Designing a nanobody against a MaoC-like domain protein

The target is a MaoC-like domain-containing protein from the Parcubacteria group: MTHEYTPNTYVFDELTIGQSYEFTRVIKDTDIKIFSELTGDRNPLHVDSEYARTTQFGGVVAHGMLVSSLFSTLVGMYLPGKYCLYLSQDLQFRNPLRPNEEVRVHGKIISKHASLRIIEIRTVVFGANDKVMVDGLAKVKVLK

The starting nanobody, numbered sequentially like the target, is: EVQLVESGGGLVQAGGSLRLSCVASGISFSHYNLAWYRQPPGNERDWVATINEGGKGIADSVKGRFTVSRDNAKNTLYLQMNSLEPEDTATYYCWDSHTHIWGQGTLVTVSS

Co-folded model of the target and the binder:
Amino acid sequence: MTHEYTPNTYVFDELTIGQSYEFTRVIKDTDIKIFSELTGDRNPLHVDSEYARTTQFGGVVAHGMLVSSLFSTLVGMYLPGKYCLYLSQDLQFRNPLRPNEEVRVHGKIISKHASLRIIEIRTVVFGANDKVMVDGLAKVKVLK
Amino acid sequence: EVQLVESGGGLVQAGGSLRLSCVASGISFSHYNLAWYRQPPGNERDWVATINEGGKGIADSVKGRFTVSRDNAKNTLYLQMNSLEPEDTATYYCWDSHTHIWGQGTLVTVSS
């Protein structure tokens, strides 16, 4: 996890296609509870272990949107960081994440539009053994 | 005044190794994003590697051969370059997120 409110400060001309960044995170069962309370998404799949055990998943799983929220950290803190304007995020939920599993959050710049000052970032959350949990594309304007 | 000074470049045979250093004065690197870029002769500057406290990145073209690291006590960013190839010939620059200043660079020449 990044420390203490010091985002990266990339300006547009410092960013290049193929540039990447990754970090690790654990989504704890307590994070799932906080997300449920914050958003109101109390679907039993995420919050009721008895119900979740009866499903194809065999237990509670993290909200796909909670797992995807880690892309906000990637874009807002690291690539590009402070000078970002997050325009859009496409998401595909590939595999469910169980509580307390470690993930690796990866972003790679795949395109750069100089006149618009927009970068496109392929965003992926990997679970164990590089299994893809969430896959998507961010479009971000770089304000400086 | 803030300065970034790259060193460790030179002439090396293909397959060889070099370690580049970037020392900062006037600031502490400890909480900032640090990066190496390179500019091959006659080409644009290109990203090589990034490191900060939370994570890292390395360009596909050098993955497995180059390793980025930092020593916060010495206020120094490193690039360990192994298995060097002629296409790695470039001027190497360090950069940090605090200053946005580029150093003068250090030239690496890899002979075949």

All structures and binding effects here are computed predictions, not experimental measurements.

Problem: In round 1, what do Y32T in the binder's CDR1 and K56H in CDR2 do together?

Solution: The pair is predicted to be tolerated, with no clear gain, so the starting sequence remains the working design. Y32 only grazes target T6, and threonine makes no lasting contact. H56 rests against target E22 and keeps lysine's backbone-to-backbone hydrogen bond to it, a bond that needs no particular side chain.

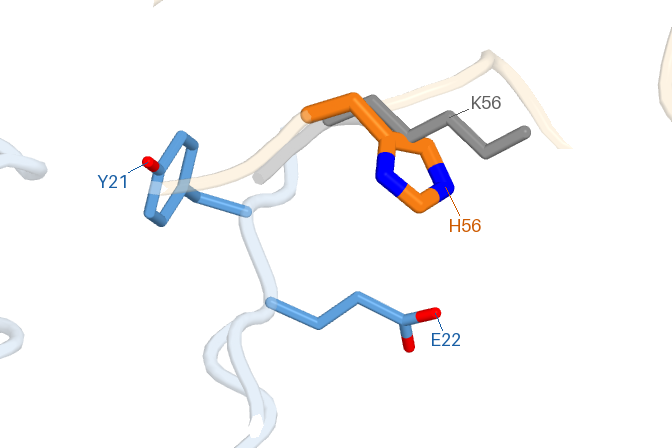
K56H beside target Y21 and E22, with the old side chain gray, the new one orange and target residues blue. Here and below, any dashes link polar atoms that lie close in one sampled model; only those that persist from model to model count as bonds in the text.

Problem: How does N33S, in CDR1, fare in round 2?

Solution: It is predicted to be tolerated, leaving the working design as it is. N33 lies against target N8 and hydrogen-bonds to Y10, whereas the shorter serine bonds to N8. One polar contact plausibly makes up for the other.

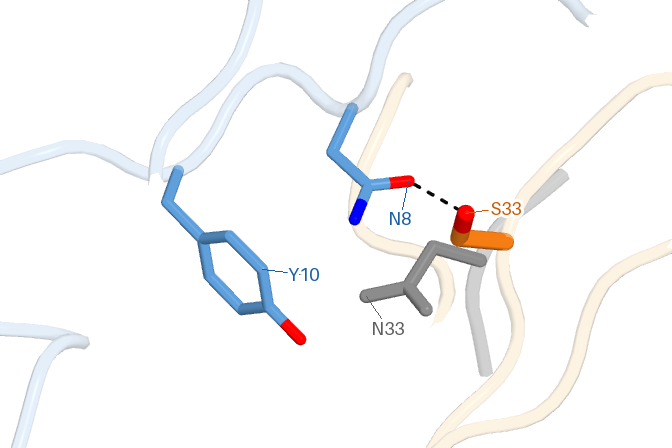
N33S with target N8 and Y10.

Problem: Round 3 tries T50Y in CDR2. What follows?

Solution: This change is predicted to be severely damaging and is dropped. T50 hydrogen-bonds to target Y10, but with tyrosine the binder cannot be placed reliably. Both side chains carry a hydroxyl, so the ring's bulk is the likely difficulty.

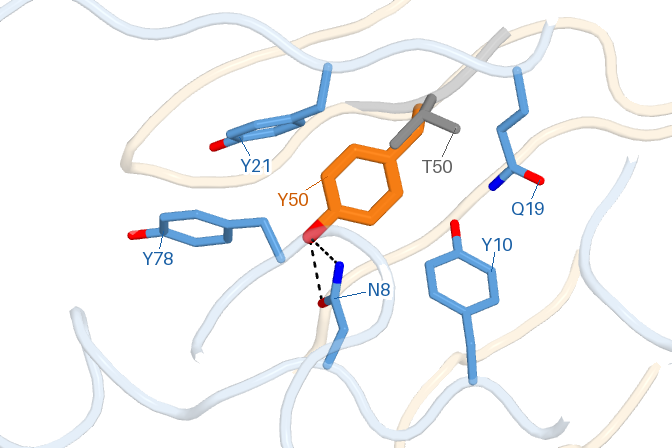
T50Y among target N8, Y10, Q19, Y21 and Y78.

Problem: What comes of pairing N33Q in CDR1 with G55N in CDR2 in round 4?

Solution: The combination is predicted to be damaging and is set aside. Originally, N33 meets target N8 and Y10, and the G55 backbone hydrogen-bonds to Y21. The variant's placement is uncertain. A longer amide or the loss of a flexible glycine could each disturb the fit.

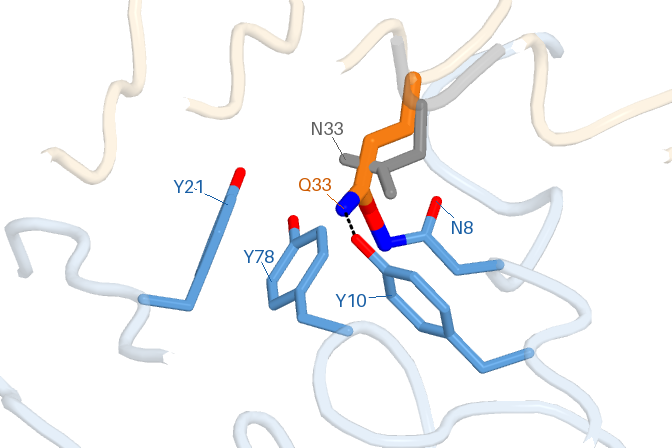
N33Q near target N8, Y10, Y21 and Y78.

Problem: Round 5 replaces two CDR2 glycines, through G54K and G57L. What is the effect?

Solution: Together they are predicted to be severely damaging, and neither is kept. G54 skims target Y21, E22, F23 and Y78, while G57 brushes S20 and Y21. No dependable arrangement emerges for the variant, and the blame cannot be assigned to either change.

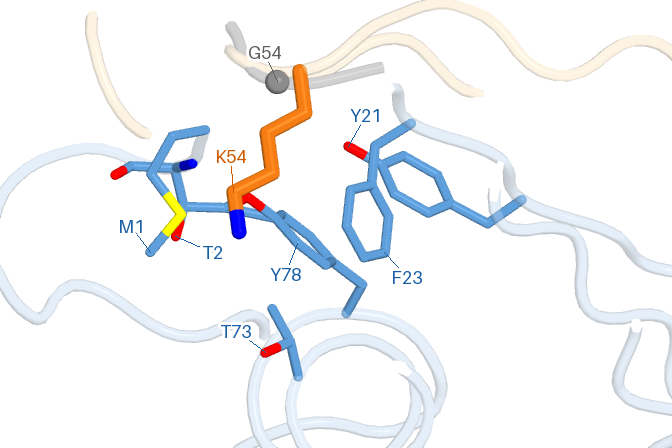
G54K, laid onto the earlier design's pose, near target Y21, F23 and Y78.

Problem: What does G57S do alone in round 6?

Solution: Serine is predicted to be damaging, so glycine stays. The binder's position becomes uncertain, although G57 makes only faint contact with target S20 and Y21. Perhaps there is little room beside this target strand, or the binder needs a backbone shape that glycine adopts most easily.

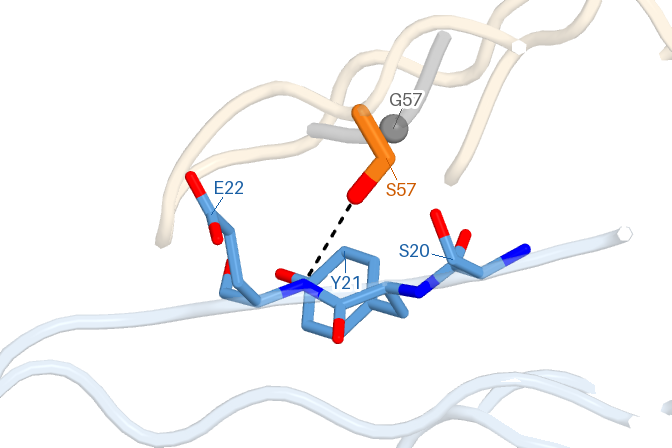
G57S beside target S20, Y21 and E22.

Problem: And what about G57R, in round 7?

Solution: Arginine is predicted to be severely damaging and is discarded. It could in principle pair with nearby target E22, yet the light touch on S20 and Y21 gives way to no reliable binding arrangement. This fits a need for glycine's small size or flexibility.

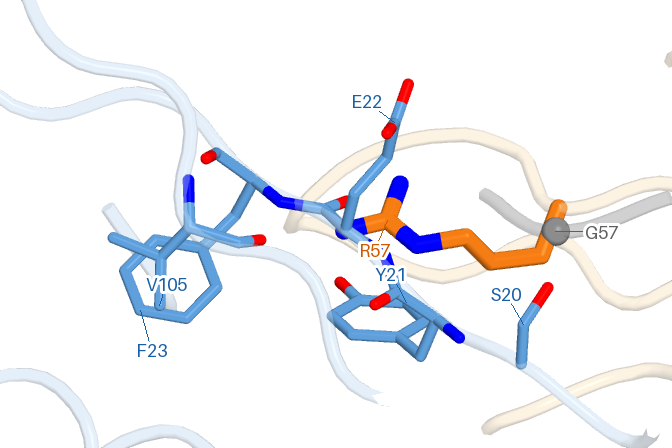
G57R, laid onto the earlier design's pose, near target S20, Y21, E22 and F23.

Problem: Round 8 returns to CDR1 with Y32I. How does the design respond?

Solution: The prediction is that isoleucine is tolerated, without displacing the working design. Tyrosine's glancing contact with target T6 disappears and nothing steady replaces it. As in round 1, this suggests that position 32 contributes little.

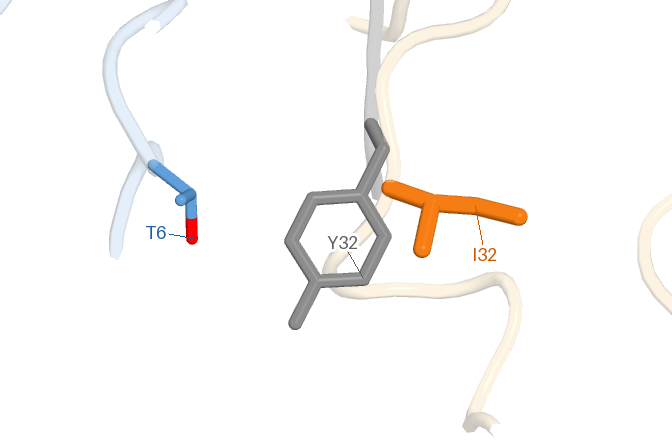
Y32I near target T6.

Problem: What happens in round 9, when N33Q is combined with S97Y in CDR3?

Solution: These changes are predicted to be severely damaging and are left behind. N33 contacts target N8 and Y10, and the S97 backbone hydrogen-bonds to T9, but the variant finds no trustworthy placement. Larger side chains may crowd this target loop. Glutamine appears in both this round and round 4, though never alone.

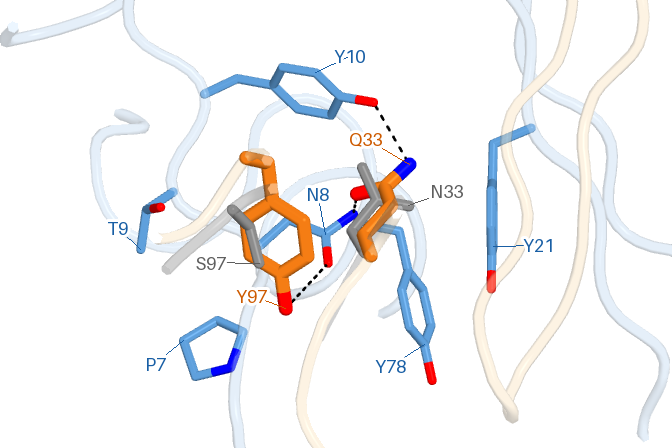
S97Y and N33Q near target P7, N8, T9 and Y10.

Problem: Round 10 tests W95H in CDR3. What is the result?

Solution: Histidine is predicted to be advantageous and enters the working design. W95 lies against target Y10 and E14 and hydrogen-bonds to E14. H95 keeps both interactions with E14 but leaves Y10. Binder S97 now meets Y10, the H98 backbone bonds to target T9, and H100 touches V11. Lost are the bonds from binder T50 to Y10 and from H100 to the T9 backbone, along with N52's contact with target Y78. The smaller ring may let CDR3 settle more closely while still supplying a donor to the glutamate.

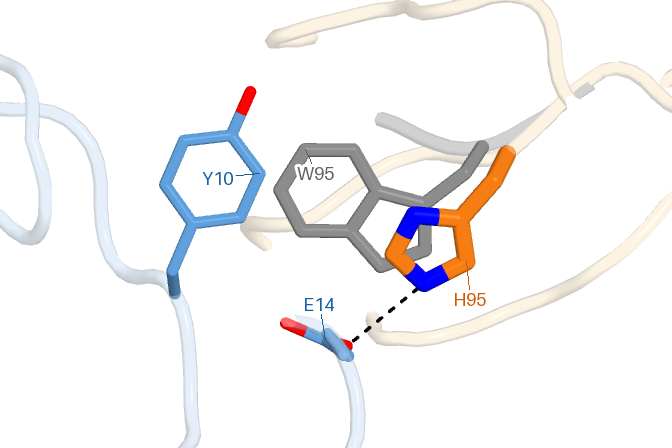
W95H with target Y10 and E14.

Problem: With H95 in place, how does G57D in CDR2 fare in round 11?

Solution: It is predicted to be severely damaging, and G57 is retained. Where glycine hardly reaches the target, aspartate presses against S20 and Y21 and hydrogen-bonds to S20, H106 and the Y21 backbone. Binder T50 also gains contact with Y21. However, D57 sits near the like-charged target E22. Repulsion may contribute, but serine and arginine also fare poorly, so losing glycine is the likelier common cause.

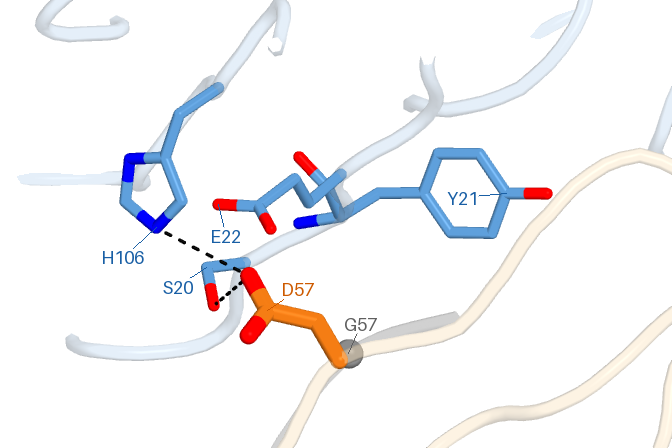
G57D among target S20, Y21, E22 and H106.

Problem: What do N33D in CDR1 and E53D in CDR2 bring in round 12?

Solution: The two are predicted to be damaging and are not adopted. D33 touches target N8 just as asparagine does, and binder T50 regains its bond to Y10, but the shorter D53 loses glutamate's contact with target Y5. That loss, or burying a new charge at 33, may be responsible.

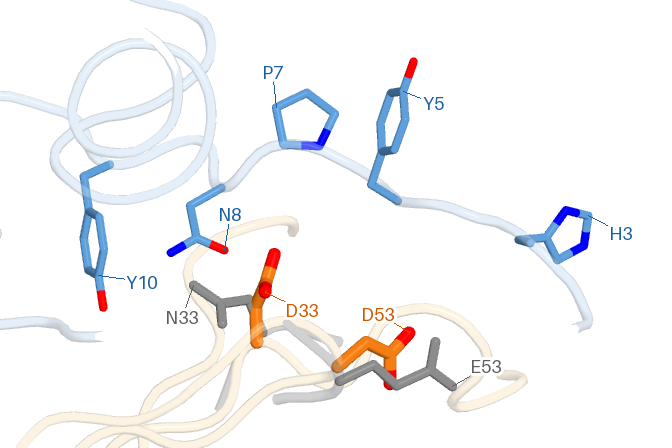
N33D and E53D near target H3, Y5, N8 and Y10.

Problem: Round 13 makes G54N and G55A in CDR2. Where does that lead?

Solution: This pairing is predicted to be severely damaging, so the working design stands. N54 turns a faint contact with target Y78 into a firmer one. A55 touches Y21 and Y78 but lacks glycine's backbone bond to Y21. Binder N52 loses its bond and contact with Y21, while N33 gains a bond and T50 a contact there. The new interactions seemingly fail to replace the loop's original hold on this tyrosine.

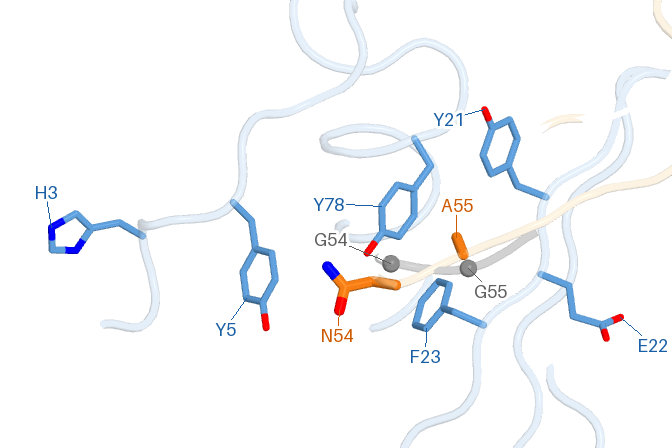
G54N and G55A near target Y21, F23 and Y78.

Problem: How do N52L and G54L, both in CDR2, perform in round 14?

Solution: The leucines are predicted to be severely damaging and are not carried forward. In the working design, N52 hydrogen-bonds to target N8 and Y21, and G54 brushes Y21, F23 and Y78. The variant's position is unresolved. Leucine side chains cannot hydrogen-bond, which may matter here.

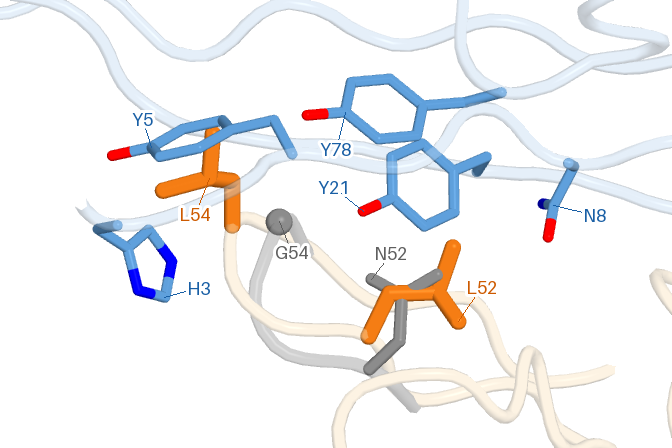
N52L and G54L near target N8, Y21 and Y78.

Problem: Round 15 tries N52D and G54R at the same positions. What do they do?

Solution: They are predicted to be advantageous, and both join the working design. D52 keeps the hydrogen bond and contact with target Y21 but gives up the bond to N8. R54, reaching far beyond glycine, bonds to N8 and the backbones of target H3 and T6, and lies against H3, E4 and Y78. Its length and several hydrogen-bond donors plausibly suit the target's N-terminal segment, though the credit belongs to the pair.

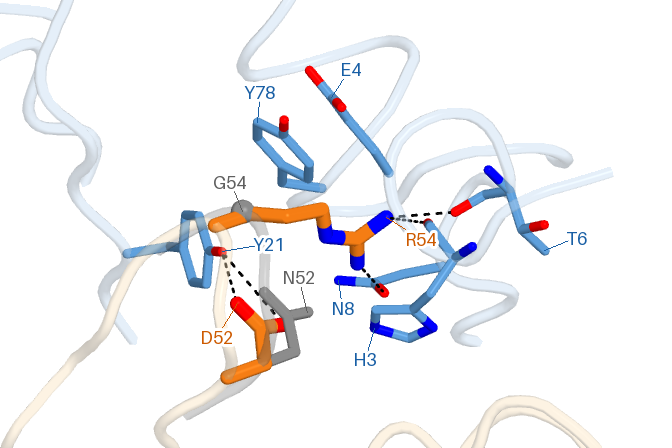
N52D and G54R among target H3, E4, T6, N8, Y21 and Y78.

The best design overall carries N52D, G54R and W95H: EVQLVESGGGLVQAGGSLRLSCVASGISFSHYNLAWYRQPPGNERDWVATIDERGKGIADSVKGRFTVSRDNAKNTLYLQMNSLEPEDTATYYCHDSHTHIWGQGTLVTVSS

It is predicted to be greatly advantageous relative to the start, with moderate confidence in the modelled interface.

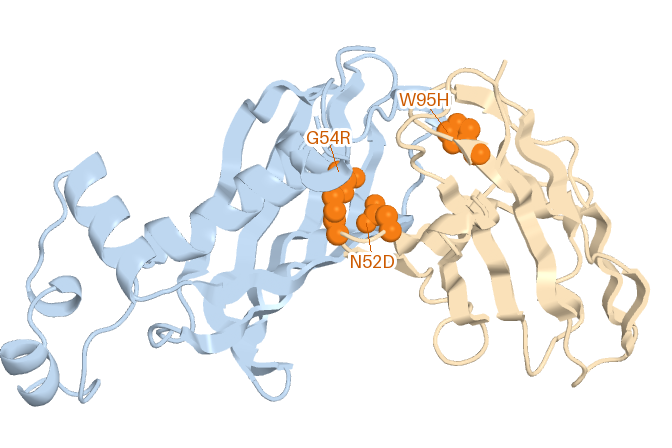
The final complex, with the target pale blue, the binder pale orange and the changed side chains as orange spheres.

What does this target want? Around target T9 to E14, the predictions favor a compact, polar CDR3: binder H95 and H100 hydrogen-bond to E14, and the backbones of S97 and H98 hold T9. In CDR2 they favor a small polar residue at 52 bonding to target Y21, with aspartate accompanied by the far-reaching R54. Binder E53 meets target H3, and the backbones of G55 and K56 bond to Y21 and E22.

The framework supplies contacts that no round tests: binder Y37 bonds to the target E14 backbone, W47 covers G18 to S20, and D60 forms a salt bridge with K108. Binder positions 32 and 56 appear permissive, and 33 accepts asparagine or serine.

The predictions argue against replacing binder G57 or putting tyrosine at 50. More tentatively, since these changes come only in pairs, they disfavor glutamine or aspartate at 33, leucines at 52 and 54, shortening E53, replacing G55 and tyrosine at 97.